# Fitting a nanobody to a GRAM domain

A phenylalanine sits on a strand of the target with greasy isoleucine and leucine side chains nearby, and three residues of the starting nanobody rest against it. The target is a GRAM domain-containing protein from Shewanella mangrovi, possibly just one domain of it. All structures and outcomes here are computed, and none has been measured.

Target: MNMELRDGEKIVKEGPANLQRGIEAVGGKLFLTTQRLVFTSHKFNVQTGSTNIEVKNIQSCQPRWTKFLGVIPLIPNSLAVLATDGKEYCFVLYGREKWAAEIEAQKNA

Starting nanobody: QVQLVESGGGLVQPGGSLRLSCVDSRSNIRIYILNWYRQAPGKERELVAALGPNGTTYYADSVKGRFTISRDNAKNTVYLQMRDLKPEDTAVYYCNLQNLFSPEESPWGQGTQVTVSS

Predicted starting complex, target first:
């Protein structure tokens, strides 16, 4: 699982994550860089499925419950990242409070 | 050490049955969301069945009434019972376990081939 950095871009934080996509959650790795939040999925021989969110386009991060089938709350360990275009990305994260703090720090850098 | 291993696939005639198994010796499946996916040649992977820790199940419309997901917590094993198999069910079947408390890169095994030929 690889990530290509842009000129001047540095990784600030990385770790395992699940991304909620409809009724399923997709496993992968989340990277926060000085420029963007990037999720790359581990899929069978498929390289599509990277999600890139420019940090300047992140409106807010909010705690959320992890949900089975997108609707049944299980445990409160997800972070919802709301983009300025109205899309919401829900990640299951280890240490979601620190992730939120680091994302806010990069937004304001 | 054994990781995620799918088994039980094979060649079967239409109308036949197979039971797929999935074992992960590293995992306590009681705290996982348990999934079966399939991928046919030239198609995207699709979720076929899911079982939550609370017992709630999901089935894709194409398999409802024919497939049953279950688990045996004592054997740490996930099953997919497939009945009334159709050529459209031909695919590689993968199980996937999602830990509710610690997200991980989701490992995938090589899967198990199911071929339904008339």
């Amino acid at each position: 699982m690889n990530m290509e950095l842009r000129d001047g871009e540095k990784i600030v934080k990385e770790g395992p994550a699940n991304l909620q996509r409809g009724i399923e959650a997709v496993g992968g790795k989340l990277f926060l860089t000085t420029q963007r939040l990037v999720f790359t999925s581990h899929k069978f021989n498929v390289q599509t499925g990277s999600t890139n969110i420019e940090v300047k386009n992140i409106q807010s991060c909010q705690p959320r419950w992890t949900k089975f089938l997108g609707v049944i709350p299980l445990i409160p360990n997800s972070l919802a990242v709301l983009a300025t275009d109205g899309k919401e990305y829900c990640f299951v994260l280890y240490g979601r409070e620190k992730w939120a703090a680091e994302i806010e720090a990069q937004k304001n850098a | 050490q054994v990781q995620l291993v799918e088994s039980g696939g094979g060649l079967v005639q239409p109308g036949g049955s197979l039971r797929l198994s999935c074992v992960d010796s590293r995992s306590n499946i009681r705290i996982y969301i348990l999934n079966w996916y399939r991928q046919a040649p030239g198609k995207e992977r699709e979720l076929v069945a899911a079982l939550g820790p609370n017992g709630t199940t999901y089935y894709a419309d194409s398999v409802k009434g024919r497939f049953t997901i279950s688990r045996d917590n004592a054997k740490n094993t996930v099953y997919l019972q497939m009945r009334d198999l159709k050529p459209e069910d031909t695919a590689v079947y993968y199980c996937n376990l999602q830990n509710l408390f610690s997200p991980e890169e989701s490992p995938w095994g090589q899967g198990t081939q199911v071929t339904v030929s008339s």

Numbering runs sequentially along each chain, without an antibody scheme. Edited residues belong to the binder, and the residues they touch belong to the target. Each mutant is compared with the current lead, initially the starting nanobody.

## 1. What do Ile33Asn and Ser106Arg do?

Ile33 in CDR1 packs against that phenylalanine, Phe68, and against Leu74. Ser106 in CDR3 grazes Gly27 and His42.

Result: Predicted affinity is far lower, and no reliable pose emerges. Asparagine probably suits the greasy patch poorly, though the bulky arginine could also be responsible.

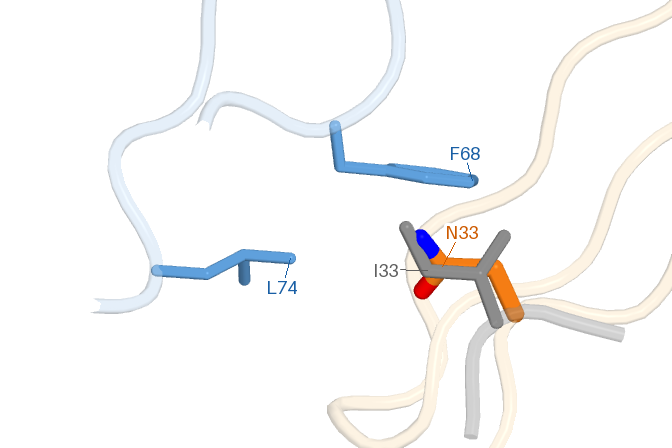
Ile33Asn beside Phe68 and Leu74, with the old side chain gray, the new one orange and target residues blue. In every panel, a dashed line is a polar contact in that particular model; the text counts only contacts that most of the models share.

## 2. How about Pro103Ser with Ser106Thr?

Pro103 in CDR3 nestles against Pro16, Ala17, Val92, Leu93 and Tyr94, while Ser106 makes only glancing contact.

Result: The mutant ranks far worse and cannot be placed confidently. Losing proline's rigid, nonpolar ring is a plausible cause, but neither edit is isolated.

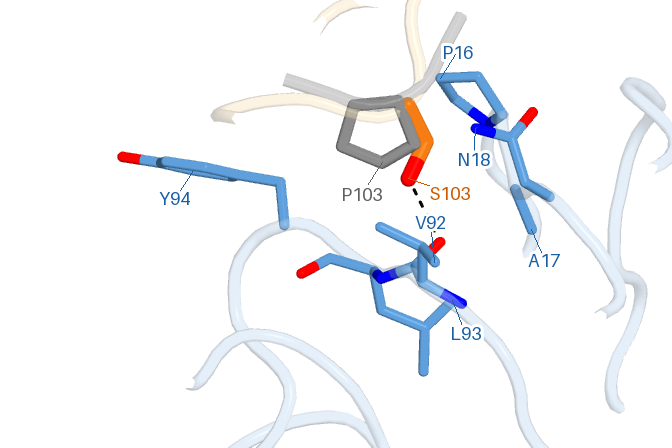
Pro103Ser with Pro16, Ala17, Val92, Leu93 and Tyr94.

## 3. What follows from Ala50Val and Tyr58Leu?

In CDR2, Ala50 touches Phe68, and Tyr58 lies against Ile23 and Leu69.

Result: Predicted binding is sharply reduced, with no dependable pose. Both replacements are hydrophobic, so shape may matter: valine adds bulk, and leucine lacks a flat ring.

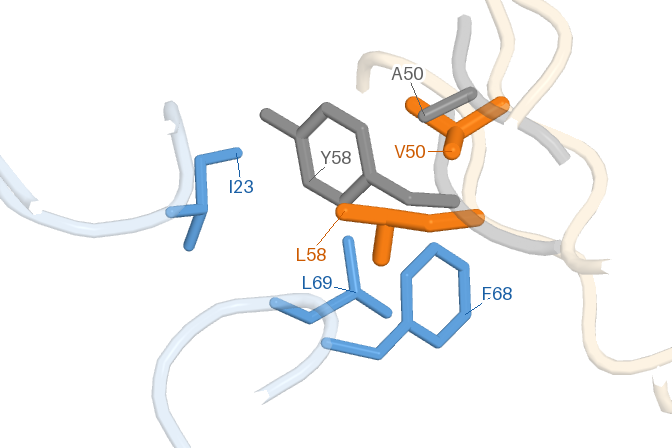
Ala50Val and Tyr58Leu near Ile23, Phe68 and Leu69.

## 4. What happens with Tyr58Phe and Leu100Arg?

Tyr58 covers Ile23 and Leu69. Leu100 in CDR3 packs against Leu74, and its backbone hydrogen-bonds to Asn77.

Result: The pair is expected to reduce affinity greatly, and the pose is uncertain. A charge beside Leu74 may be costly, as may losing tyrosine's hydroxyl.

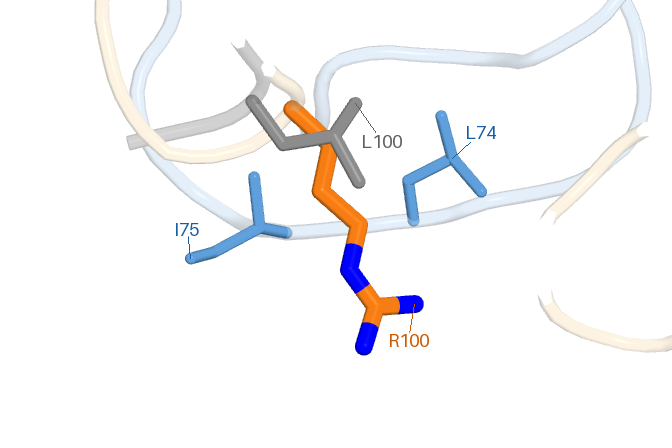
Leu100Arg beside Leu74 and Ile75.

## 5. Where do Asn99Leu and Ser102Asn lead?

Both positions are in CDR3, where Asn99 brushes Asn18 and Ser102 brushes Tyr94.

Result: This mutant ranks worse and lacks a trustworthy pose. Such light contacts do not explain the drop.

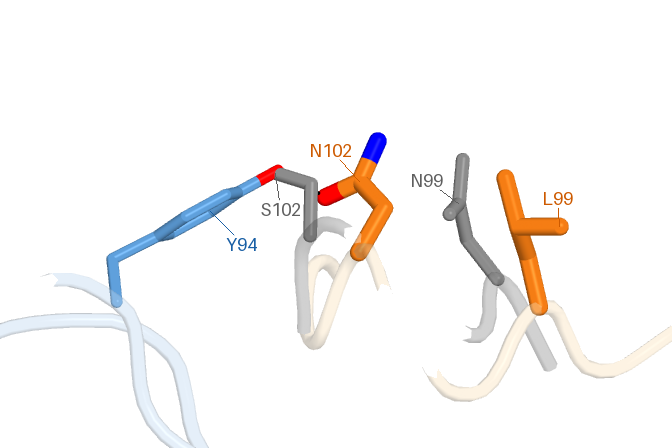
Asn99Leu and Ser102Asn, with Tyr94.

## 6. What does Pro53Ser do alone?

Pro53 in CDR2 rests on Leu74.

Result: Predicted affinity is lower, and no clear pose forms. Proline likely supplies both a nonpolar contact and a stiff turn, which serine cannot match.

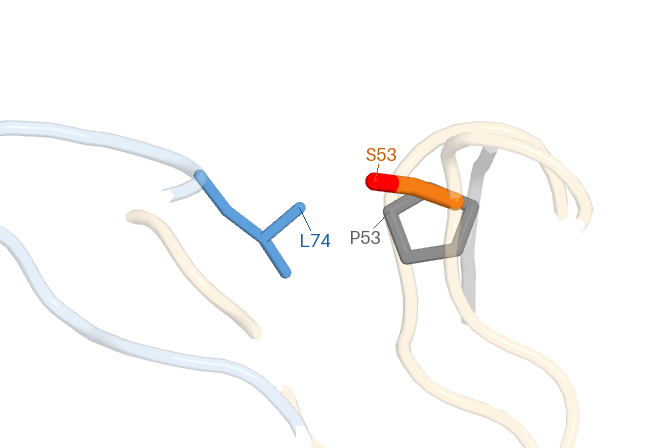
Pro53Ser next to Leu74.

## 7. How do Leu51Ile and Gly52Pro fare?

These CDR2 neighbors each skim Phe68.

Result: Predicted binding is essentially unchanged, so the lead stays. Ile51 still skims Phe68, while Pro52 packs against Phe68 and Leu74. Binder Tyr58 and Ser102 gain packing too, but binder Gln98 loses its hydrogen bond to the Ala25 backbone. The gains and loss may cancel.

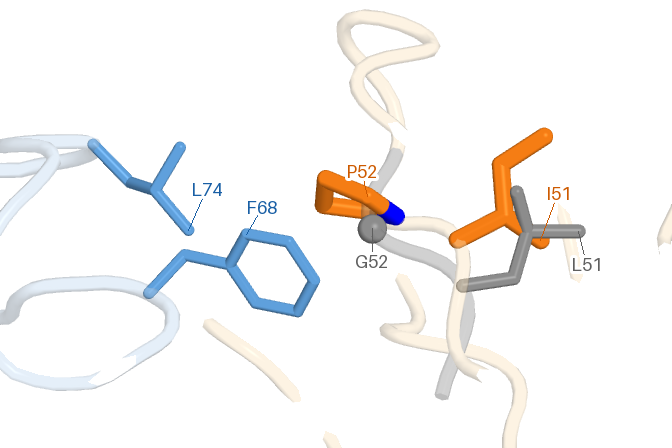
Leu51Ile and Gly52Pro by Phe68 and Leu74.

## 8. What about Leu100Pro with Phe101Arg?

Leu100 contacts Leu74 and Asn77, and its CDR3 neighbor Phe101 leans on Ile75.

Result: Predicted binding is improved, and this mutant becomes the current lead. The new residues preserve those contacts, including the backbone hydrogen bond to Asn77. Binder Ser102 now hydrogen-bonds to Asn18 and Tyr94, and framework Tyr37 reaches the target's Val46. The loop may be better seated, though neither edit can claim sole credit.

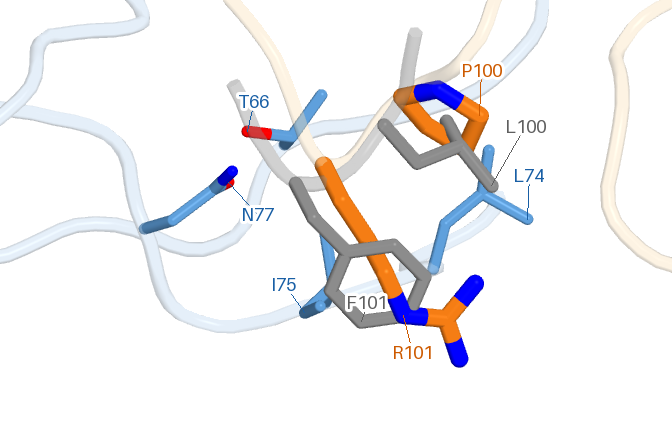
Leu100Pro and Phe101Arg with Leu74, Ile75 and Asn77.

## 9. What comes of Arg101Leu and Pro103Val?

Arg101 lies against Ile75, and Pro103 occupies the patch around Val92 and Tyr94.

Result: The mutant ranks worse. Both replacements retain the packing, and Val103 adds a backbone hydrogen bond to Tyr94. However, binder Pro100 loses Leu74, Ser102 loses its bond to Asn18, and Glu104 loses Pro16, suggesting a less favorable loop shape.

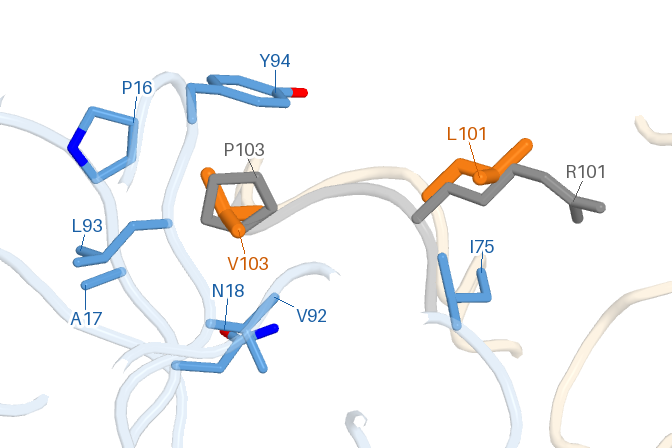
Arg101Leu and Pro103Val with Ile75, Val92, Leu93 and Tyr94.

## 10. What is the effect of Gly52Asp?

Gly52, which has no side chain, only grazes Phe68.

Result: This edit is expected to reduce affinity steeply, and no convincing pose is found. Aspartate probably crowds the turn and brings a charge into greasy surroundings.

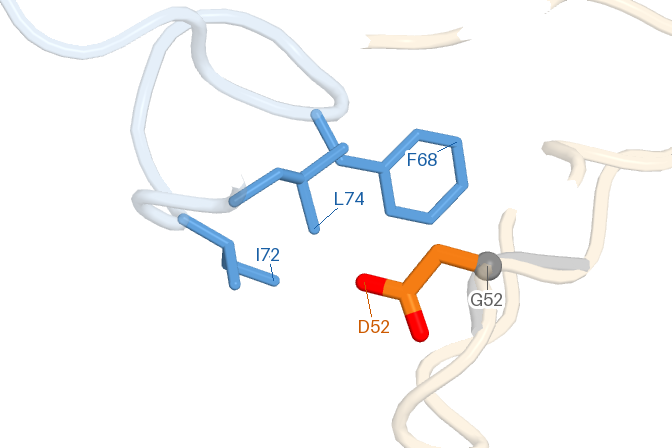
Gly52Asp, laid onto the earlier design's pose, near Phe68, Ile72 and Leu74.

## 11. How does Glu104Gly play out?

Glu104 in CDR3 packs against Pro16 and Tyr94, and hydrogen-bonds to Tyr94.

Result: Predicted affinity is higher, and the edit joins the current lead. The Gly104 backbone hydrogen-bonds to Asn18, while binder Ser102 gives up its own bond there and Pro103 leaves Pro16. Glycine's small size and flexibility may let the backbone settle against the target, outweighing the lost contacts.

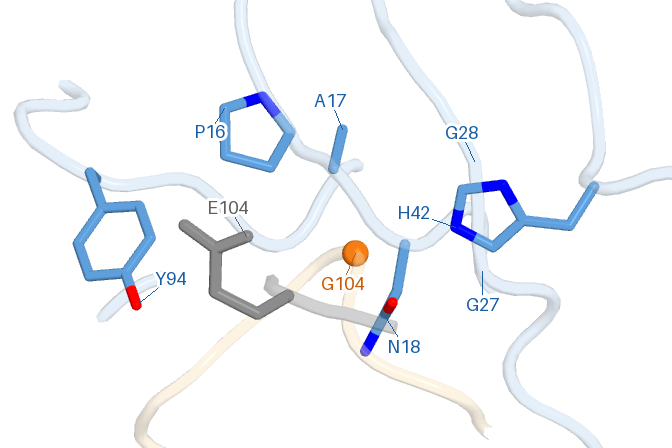
Glu104Gly with Pro16, Asn18, His42 and Tyr94.

## 12. What do Tyr58Trp and Pro103Thr bring?

Tyr58 meets Ile23 and Leu69, while Pro103 meets Ala17, Val92, Leu93 and Tyr94.

Result: Predicted binding is heavily reduced, leaving the pose unresolved. Tryptophan may be too large, or threonine a poor substitute for proline's ring.

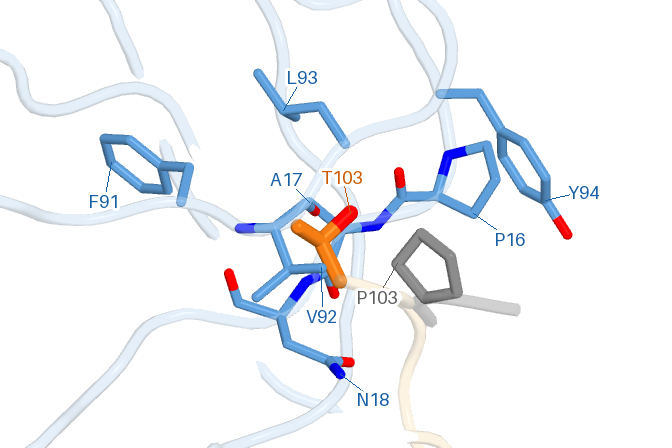
Pro103Thr, laid onto the earlier design's pose, by Ala17, Val92, Leu93 and Tyr94.

## 13. How do Gly52Ser and Asn54Gly compare?

Gly52 skims Phe68, and Asn54, also in CDR2, skims Ile72.

Result: The pair ranks worse. Ser52 packs against Phe68, while Gly54 makes no lasting contact. Moving the glycine might alter the turn, but the contacts offer no clear explanation.

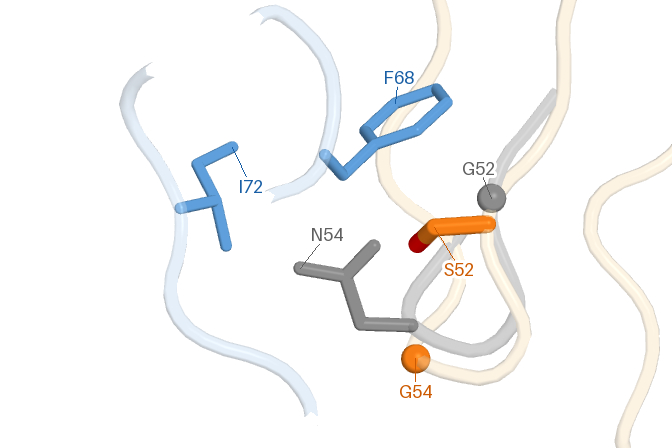
Gly52Ser and Asn54Gly near Phe68 and Ile72.

## 14. What happens with Gly52Ile and Arg101Val?

Gly52 sits lightly against Phe68, and Arg101 packs against Ile75.

Result: Predicted affinity is much lower. Val101 keeps Ile75, but Ile52 meets Leu69 and the pose shifts. Despite new CDR3 contacts, binder Ala50 and Thr56 lose Phe68, and Ile33 loses Leu74. Isoleucine's branched bulk may pry the nanobody off this patch, though the valine could contribute.

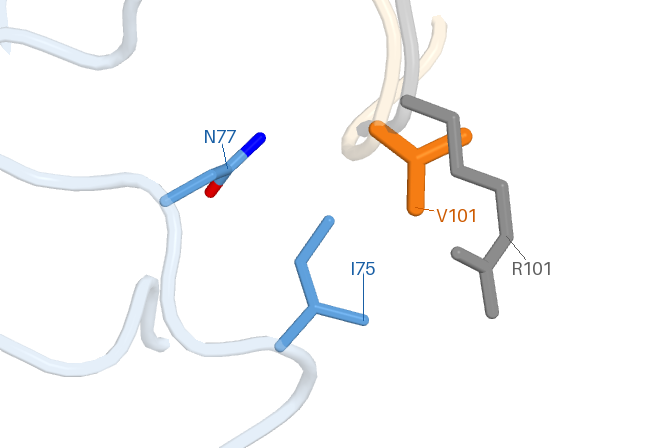
Arg101Val beside Ile75 and Asn77.

## 15. And Pro100Ser with Pro103Gln?

Pro100 packs against Leu74 and Ile75 and bonds to Asn77 through its backbone. Pro103 covers the Val92 patch.

Result: The mutant ranks far worse, with no credible pose. Two polar replacements probably weaken the packing and loosen CDR3.

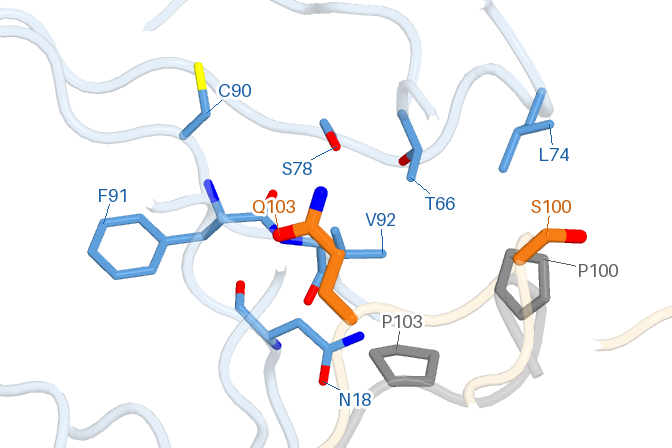
Pro100Ser and Pro103Gln, laid onto the earlier design's pose, with Leu74 and Val92.

## 16. What does Ser102Ile do?

In the current lead, Ser102 just brushes Tyr94.

Result: Predicted affinity is about the same, and the edit is not kept. Ile102 only grazes Asn18 and Tyr94, so its greasy surface apparently goes unused. Binder Glu105 gains contact with Gly27.

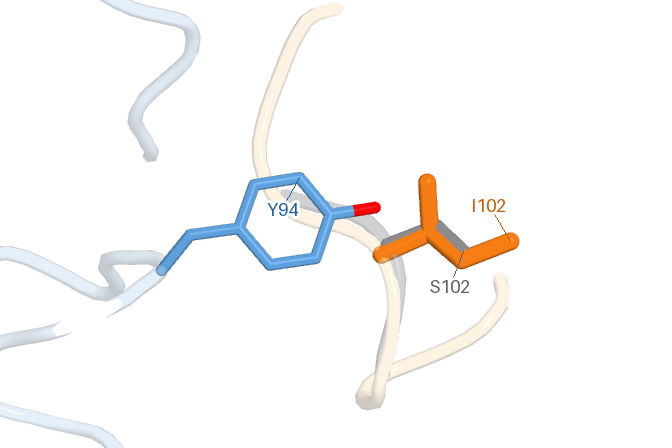
Ser102Ile next to Tyr94.

## 17. What about Tyr32Ser with Pro100Leu?

Tyr32 in CDR1 has no steady target contact. Pro100 touches Leu74, Ile75 and Asn77, and this edit restores the original leucine.

Result: The pair is expected to enhance affinity and becomes the current lead. Leu100 keeps proline's contacts, and Ser32 stays clear of the target. Binder Ser106 gains a hydrogen bond to Asn18, while Gln98 loses its bond to Ala25 and Pro103 leaves Ala17. Leucine may cover the greasy pair more fully, or Ser32 may act indirectly.

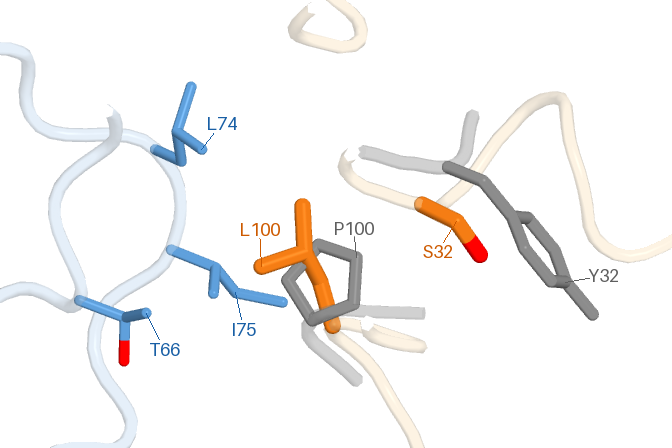
Tyr32Ser and Pro100Leu, with Thr66, Leu74 and Ile75.

## 18. How does Ser102Lys fare?

Ser102 still makes only faint contact with Tyr94.

Result: Predicted binding is effectively unchanged, and serine stays. Lys102 touches Tyr94 just as lightly, suggesting that this side chain is largely exposed to solvent.

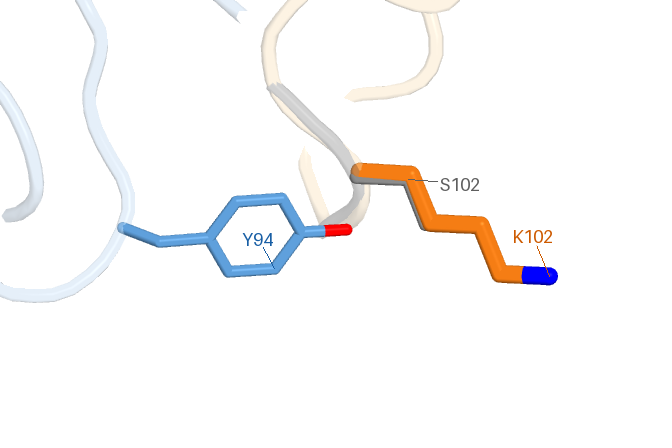
Ser102Lys next to Tyr94.

## What this target wants

The best design is mutant 17, which ranks far better than the start and has a confidently predicted interface. Its net edits are Tyr32Ser, Phe101Arg and Glu104Gly.

Final nanobody: QVQLVESGGGLVQPGGSLRLSCVDSRSNIRISILNWYRQAPGKERELVAALGPNGTTYYADSVKGRFTISRDNAKNTVYLQMRDLKPEDTAVYYCNLQNLRSPGESPWGQGTQVTVSS

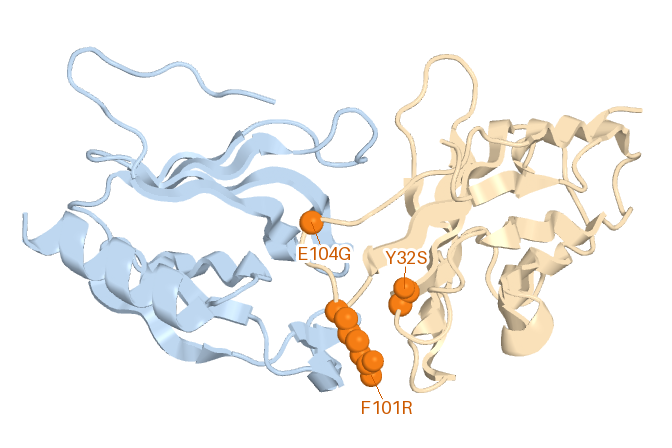
The final complex, with the target pale blue, the binder pale orange and side chains that differ from the start as orange spheres.

The predictions favor compact, largely nonpolar cover for the target's Phe68 and Leu74, supplied by binder Ile33, Ala50, Pro53 and Thr56. Binder Tyr58 lies across Ile23 and Leu69, and every mutant replacing it ranks far worse, although each carries a second edit. The unedited framework contributes too: Tyr37 hydrogen-bonds to the target's Glu24, Arg45 bonds to the Phe44 backbone, Leu47 packs against Ile23, and Trp108 against Phe44.

In CDR3, the predictions favor leucine or proline at 100 against the target's Leu74 and Ile75, and proline at 103 against Val92, Leu93 and Tyr94. Glycine suits 104, where the final backbone hydrogen-bonds to the target's Asn18 and His42, and binder Ser106 also bonds to Asn18. Position 102 tolerates serine, isoleucine or lysine. Arg101 and Ser32 arrive in paired edits and have no firm contact in the final model, so their individual value is uncertain.

The predictions argue against charge or branched bulk at binder position 52, serine at 53, and polar replacements at 33, 100 and 103, though only Gly52Asp and Pro53Ser are tested alone among these. They favor edits that keep CDR1 and CDR2 seated on the greasy patch while letting CDR3 settle against the target.